Target, ribonuclease P protein component from Verrucomicrobiota: MNAAPPKRLRLGRPSRLQQSRDFARVRQQGERLVLGCLIANWNKLPEGAAPKLGVVTSKKIGGAVQRNRARRLLRESFRLHQHEFVQPVEIILVARNSIAGKDFAGVEKDFLTALHRAKLLKN

Starting nanobody, numbered sequentially along its chain: QVQLQESGGGLVQAGGSLRLTCALSERVSRNYDFGWFRQPPGKEREFVASLDELLDSTHYTDSVKGRFTISRDNAENTLYLQMNSLKTEDTAVYYCAARGDYSRGRGRGGYYWGQGTQVTVSS

Predicted starting complex, target first:
């Protein structure tokens, strides 16, 4: 069974989408894929650009604890695999209701399946 | 594949209201998101509003927030933009837009687009 090496990089400010105009840009100009417990919206960035991540949840997931957990699972999936991208992206990961019933392995599987289908991963 | 047709545009005095309608040629899954864009005279097409029913979320550009409301009637297979308190700056061709589970696009966010409807706001 082939496993990706553990990631050591932390997700910092250059790695985050921070403003509503950035979210609008990615949604307006980028691509979209719905799969499993997540929606991905992304734009490809020029080679050399820092990748960027935004994470979105809705109140349909549950209370603040459940929404914070959903955010953590999606951020960790991105952090663990960010070096596997074929090129830098700015990407929004949106948690769907079904994320509440999944552990990290399930969320990570959906994340990888989505990004593979989107042809964003090297392998 | 899905076709979009806008209607409801026209000439209206500042302060007035219009309701734009967008008929979809076929029923689409809940995974679709929807938007309204506009192209003012001599300017590039710009984002106005978006609706994602899966997430029960809407977003608006700042200049229309509080005045415009995007909505959808699944039974009638239509998308609406209610425009209140219209200003001369709202004069534009308005386009409805939809995109599905996996969208690819060239500079237009992967949307299927309607043909547009003219809105002219006179003082």
């Amino acid at each position: 069974m082939n496993a990706a090496p553990p990631k050591r990089l932390r997700l910092g400010r250059p790695s985050r989408l921070q403003q509503s105009r950035d979210f609008a840009r990615v949604r307006q100009q980028g691509e979209r894929l719905v799969l499993g417990c997540l929606i991905a919206n992304w734009n490809k960035l020029p080679e050399g650009a820092a990748p960027k991540l935004g994470v979105v949840t809705s109140k349909k997931i549950g209370g603040a604890v459940q929404r914070n957990r959903a955010r953590r699972l999606l951020r960790e999936s991105f952090r663990l695999h960010q070096h596997e991208f074929v090129q830098p992206v700015e990407i929004i990961l949106v948690a769907r209701n079904s994320i509440a019933g999944k552990d990290f392995a399930g969320v990570e599987k959906d994340f990888l399946t989505a990004l593979h289908r989107a042809k964003l991963l090297k392998n | 594949q899905v076709q979009l047709q806008e209607s409801g545009g026209g000439l209206v005095q500042a302060g007035g209201s219009l309701r734009l309608t967008c008929a979809l040629s076929e029923r689409v899954s809940r995974n679709y998101d929807f938007g309204w864009f506009r192209q003012p005279p001599g300017k590039e097409r710009e984002f106005v509003a978006s609706l994602d029913e899966l997430l029960d979320s809407t977003h608006y550009t700042d200049s229309v927030k509080g005045r415009f409301t995007i909505s959808r009637d699944n039974a009638e297979n239509t998308l609406y933009l209610q425009m209140n308190s219209l200003k001369t700056e709202d004069t534009a061709v308005y386009y409805c837009a939809a995109r599905g589970d996996y969208s690819r696009g060239r500079g237009r966010g992967g949307y299927y687009w309607g043909q547009g409807t003219q809105v002219t706001v006179s003082s």

All structures and outcomes described here are unverified predictions, computed rather than measured.

## Mutant 1

Problem: Relative to the template (the best design so far), is Asn31Gly/Gly109Ile predicted to bind more tightly or more loosely?

Solution: More loosely, and the model cannot place it reliably. In the template, CDR1 Asn31 touches target Val34 and makes a backbone hydrogen bond to target Arg32, while CDR3 Gly109 bonds backbone to backbone with target Gln28. Losing the asparagine side chain or crowding the glycine's position could each be responsible.

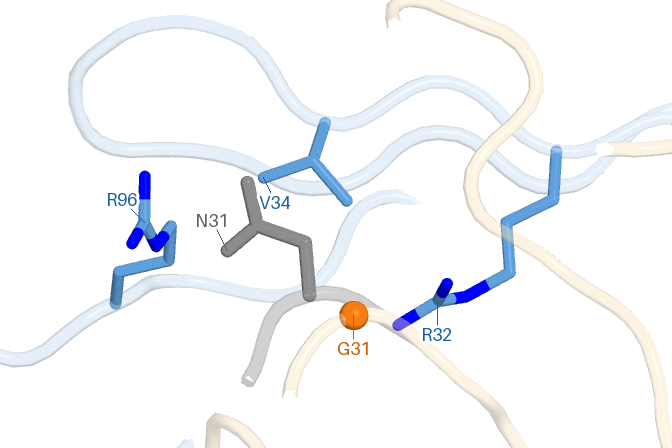
Asn31Gly near target Arg32, Val34 and Arg96, with the old side chain gray, the new one orange and target residues blue. These views use one predicted model apiece and draw its polar contacts as dashes; only those that persist from model to model count as bonds in the text.

## Mutant 2

Problem: Does Asp56Tyr/His59Tyr affect predicted binding?

Solution: It doesn't appear to. These CDR2 residues only graze target Lys60 and Arg27, respectively. As tyrosines they rest against target Lys60 and Ala24, and binder Arg104 gains contacts with target Glu31 and Lys119. The added contact brings no clear benefit, so the template stays.

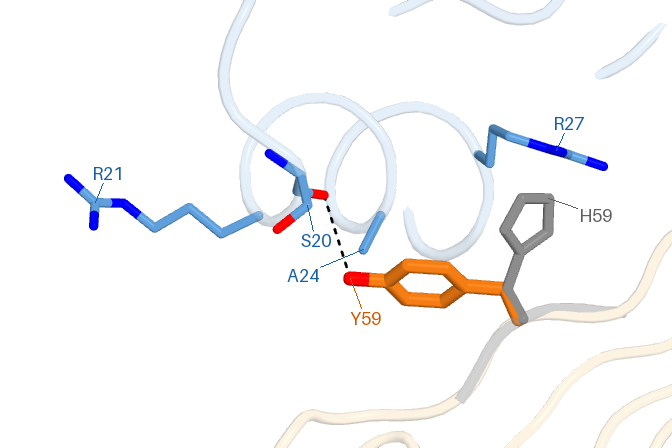
His59Tyr near target Ser20, Arg21, Ala24 and Arg27.

## Mutant 3

Problem: Is Tyr102Ser/Ser103Tyr expected to increase affinity?

Solution: No; a decrease is expected, with no dependable binding arrangement. In the template's CDR3, Tyr102 lies against target Leu33, and Ser103 hydrogen-bonds to the backbone of target Arg32. The swap may remove a useful ring and put bulk where a small residue fits.

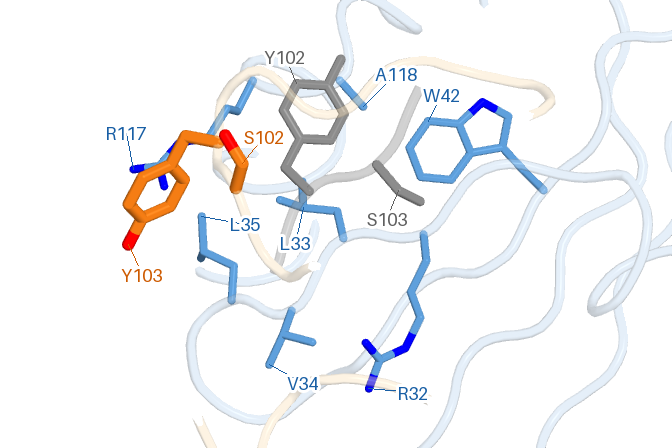
Tyr102Ser/Ser103Tyr laid onto the template's pose, near target residues including Arg32, Leu33 and Trp42.

## Mutant 4

Problem: What's the verdict on Asp101Phe/Tyr111Phe?

Solution: Unfavourable, with weaker predicted binding and an uncertain placement. In the template's CDR3, Asp101 pairs its backbone with that of target Val34, and Tyr111 just brushes target Arg27 and Gln28. A ring at 101 might disturb that pairing, though the lost hydroxyl at 111 could also matter.

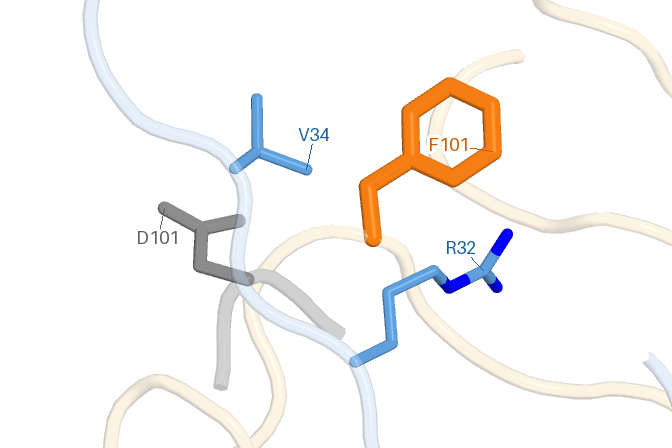
Asp101Phe near target Arg32 and Val34.

## Mutant 5

Problem: Will the target be bound less tightly after Leu55Asn?

Solution: Yes, the model predicts so, and it finds no convincing complex. CDR2 Leu55 sits against Ile39 and Val94 on the target's strands. Asparagine is similar in size but polar, so it probably suits this hydrophobic patch poorly.

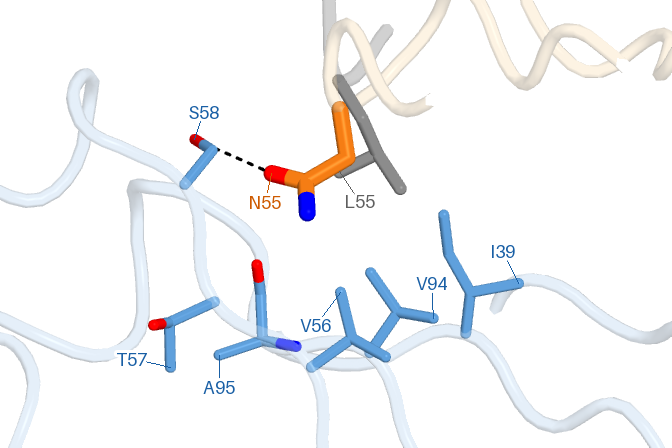
Leu55Asn near target residues including Ile39, Ser58 and Val94.

## Mutant 6

Problem: Is Asp101Trp predicted to be a tighter or a looser binder than the template?

Solution: Looser, with no trustworthy placement. Both aromatic replacements of Asp101 have now fared badly, this one on its own. A large ring may disrupt the backbone pairing with target Val34, or the acid may be helpful against this basic target.

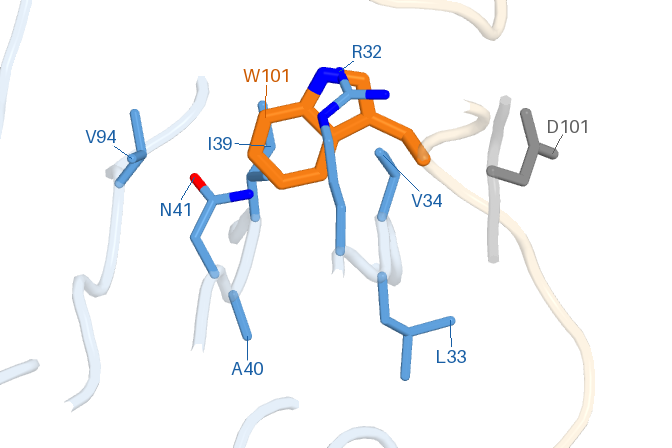
Asp101Trp laid onto the template's pose, near target residues including Arg32, Val34 and Ile39.

## Mutant 7

Problem: Does Ser103Gly/Tyr111Arg affect predicted binding?

Solution: It seems to: binding improves, and this mutant becomes the template. Where Tyr111 only brushed the target, the long, flexible Arg111 donates a hydrogen bond to the backbone of target Gln28. Gly103 gives up serine's bonds to target Arg32, and binder Gly100 and Asp101 lose their backbone bonds too. Binder Tyr102, however, now bonds to the Arg32 backbone and adds contacts with target Glu31 and Ala118. CDR3 appears to resettle, and neither substitution can be credited alone.

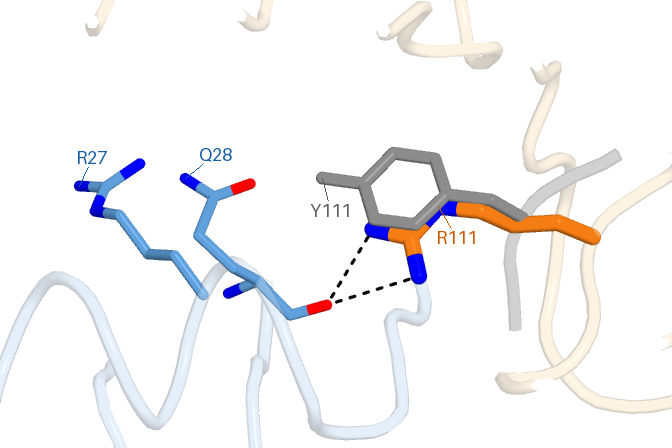
Tyr111Arg near target Arg27 and Gln28.

## Mutant 8

Problem: Is Asp33Leu/Tyr102Leu expected to increase affinity?

Solution: No; a decrease is expected, and the binder shifts on the target. CDR1 Asp33 has a salt bridge with target Arg32, which leucine cannot make; it lies against target Arg27 and Gln28 instead. Tyr102 spans target Glu31, Leu33, Trp42 and Ala118, whereas Leu102 holds no lasting contact. CDR2 also suffers: binder Asp52 loses its salt bridge to Arg32, and Leu54 and Leu55 lose hydrophobic contacts. Either substitution could drive the shift.

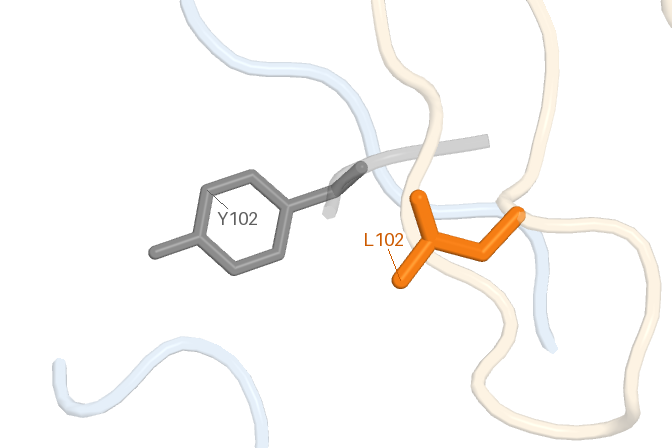
Tyr102Leu with the old binder laid onto the new pose, and no target residue close enough to draw.

## Mutant 9

Problem: What's the verdict on Leu55Ile/Arg104Pro?

Solution: Favourable: predicted binding improves, and both substitutions enter the template. Ile55 keeps leucine's contacts with target Ile39 and Val94 and adds Ser58, consistent with this patch preferring a hydrophobic partner. CDR3 position 104 has no stable contact before or after, though proline might help by stiffening the loop or removing a positive charge.

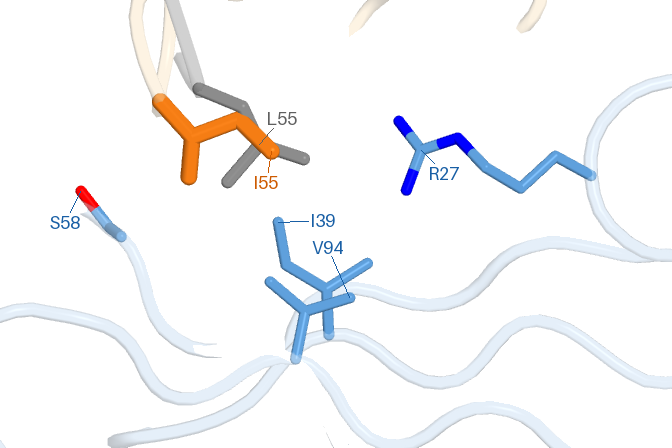
Leu55Ile near target Arg27, Ile39, Ser58 and Val94.

## Mutant 10

Problem: Will the target be bound less tightly after Arg99Pro/Tyr102Val?

Solution: Yes, far less tightly in the prediction, with no reliable complex. Despite their like charges, CDR3 Arg99 lies against target Arg32, and it hydrogen-bonds to the backbone of target Arg27 and Gly30. Proline cannot donate those bonds, and valine is probably too small to cover the surface under Tyr102.

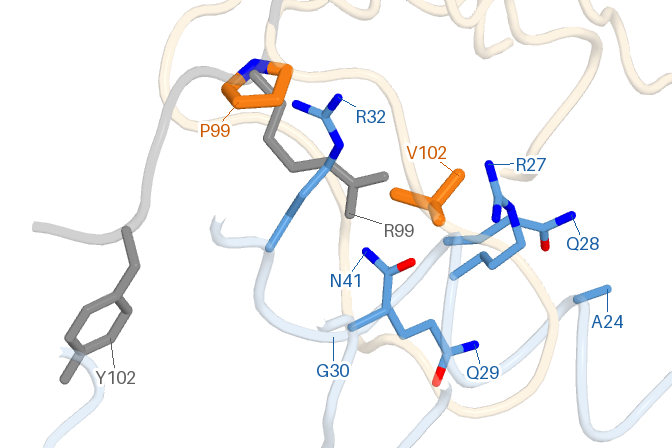
Arg99Pro/Tyr102Val laid onto the template's pose, near target residues including Arg27, Gly30 and Arg32.

## Mutant 11

Problem: Relative to the template, is Ser57His predicted to bind more tightly or more loosely?

Solution: More loosely. CDR2 Ser57 has no regular partner, while histidine reaches target Val56, and binder Asp56 gains contact with target Lys60. However, binder Ile55 leaves target Ser58 and binder His59 leaves target Arg27. The larger side chain may displace its neighbours.

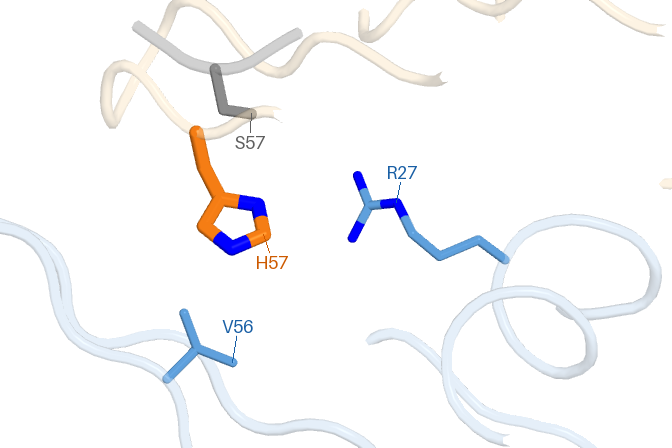
Ser57His near target Arg27 and Val56.

## Mutant 12

Problem: Does Arg106Lys affect predicted binding?

Solution: It seems to: binding weakens. Neither side chain at this CDR3 position engages the target consistently, so the contacts offer no direct explanation. Elsewhere, binder Ile55 and His59 lose the same contacts as in the previous mutant, while binder Phe37 and Arg111 settle against target Gln28, and Asp56 against target Lys60.

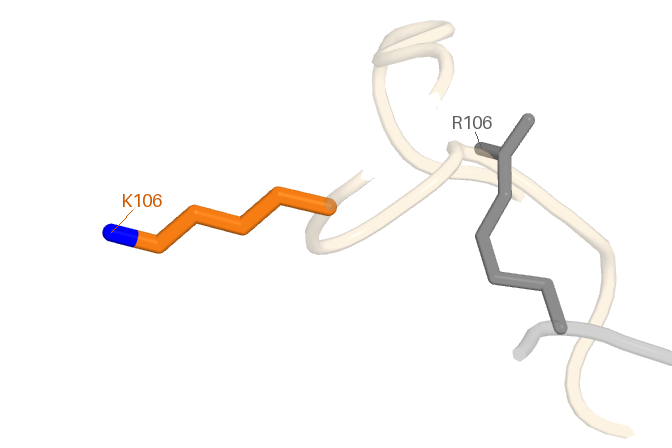
Arg106Lys with the old binder laid onto the new pose, and no target residue close enough to draw.

## Mutant 13

Problem: Is Asp33Glu expected to increase affinity?

Solution: Yes, an increase is expected, and Glu33 joins the template. It still lies against target Arg32, although the salt bridge disappears, as does binder Tyr102's backbone bond to that residue. In CDR2, Leu54 gains a backbone hydrogen bond to target Lys60, and Asp56 settles against the same lysine. The longer acid may let CDR2 seat better while keeping a negative charge near Arg32.

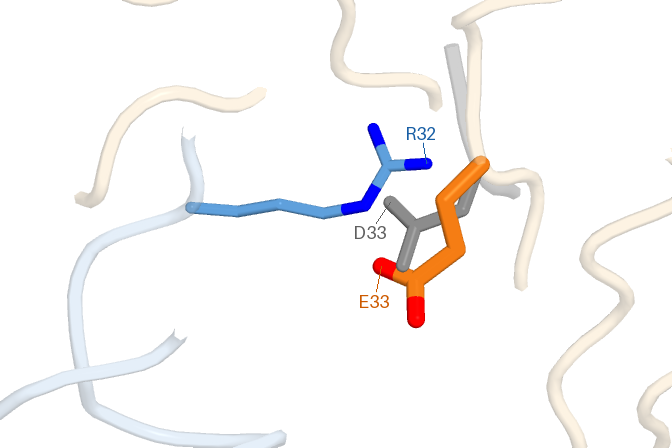
Asp33Glu beside target Arg32.

## Mutant 14

Problem: What's the verdict on Leu54Gln/Asp56Gly?

Solution: Strongly unfavourable, with much weaker predicted binding. Leu54 touches target Val34, Ile39 and Arg96 and bonds through its backbone to Lys60. Glutamine keeps only Arg96, adding a hydrogen bond there. Gly56 gives up aspartate's salt bridge to target Lys60. One new polar bond apparently cannot repay the combined loss of hydrophobic contact and charge pairing.

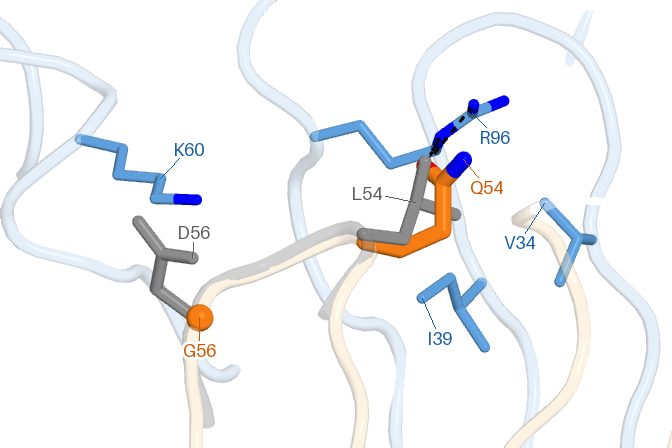
Leu54Gln/Asp56Gly near target Val34, Ile39, Lys60 and Arg96.

## Mutant 15

Problem: Will the target be bound less tightly after Gly103Ser?

Solution: No, more tightly according to the model, so the original serine returns to the template. Neither residue holds a steady target contact here, which leaves the gain unexplained, although serine may restrain CDR3. The result suggests that mutant 7 owed more to Arg111 than to glycine, but the template has changed since then.

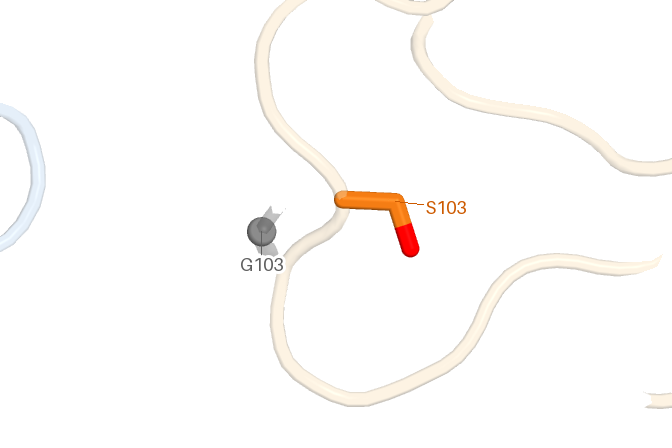
Gly103Ser, with no target residue close enough to draw.

## Mutant 16

Problem: Is Gly109Gln predicted to be a tighter or a looser binder than the template?

Solution: Much looser. Gly109 skims the target from Gln29 to Arg32, whereas glutamine makes no lasting contact; binder Asp101 gains one with target Val34. Together with the isoleucine in mutant 1, this suggests that CDR3 needs glycine's small size or flexibility here.

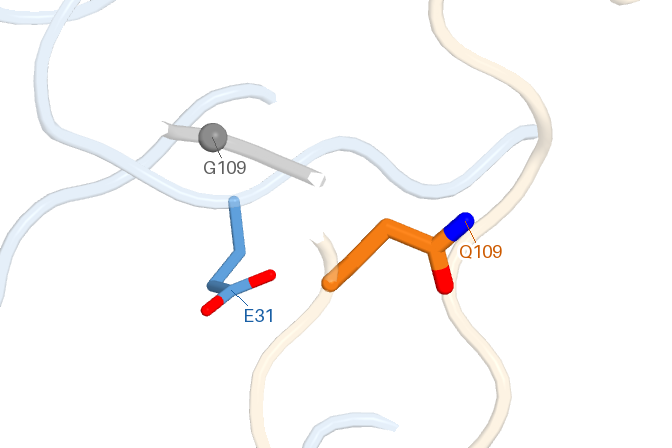
Gly109Gln near target Glu31, with the old binder laid onto the new pose.

## What the predictions favour

The best design overall is mutant 15, carrying Asp33Glu/Leu55Ile/Arg104Pro/Tyr111Arg. It has a confidently modelled interface and is predicted to bind far better than the starting nanobody.

Final sequence: QVQLQESGGGLVQAGGSLRLTCALSERVSRNYEFGWFRQPPGKEREFVASLDELIDSTHYTDSVKGRFTISRDNAENTLYLQMNSLKTEDTAVYYCAARGDYSPGRGRGGRYWGQGTQVTVSS

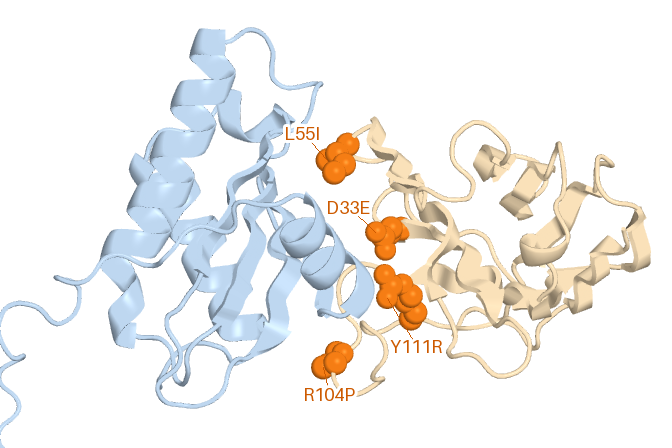
The final complex, with the target pale blue, the binder pale orange and side chains that differ from the start as orange spheres.

The predictions favour hydrophobic CDR2 residues, Leu54 and Ile55, over target Val34, Ile39 and Val94, and a broad aromatic side chain, Tyr102, across target Glu31, Leu33, Trp42 and Ala118. Acids suit the exposed positive charges: binder Glu33 and Asp52 beside target Arg32, and binder Asp56 at target Lys60, although a mutant with tyrosine at 56 is tolerated in an earlier template. Binder Asn31 also bonds to Arg32. Arginine fits even this basic target where it can donate hydrogen bonds to the backbone, as binder Arg99 and Arg111 do around target Arg27, Gln28 and Gly30.

The modelled interface also prefers Gly109, Ser57, Ser103 and Arg106 in the binder, despite their sparse contacts. With the caution that several were tested only in pairs, the changes to avoid are polar residues at 54 or 55, large rings at 101, smaller side chains at 102, proline at 99 and added bulk at 57 or 109.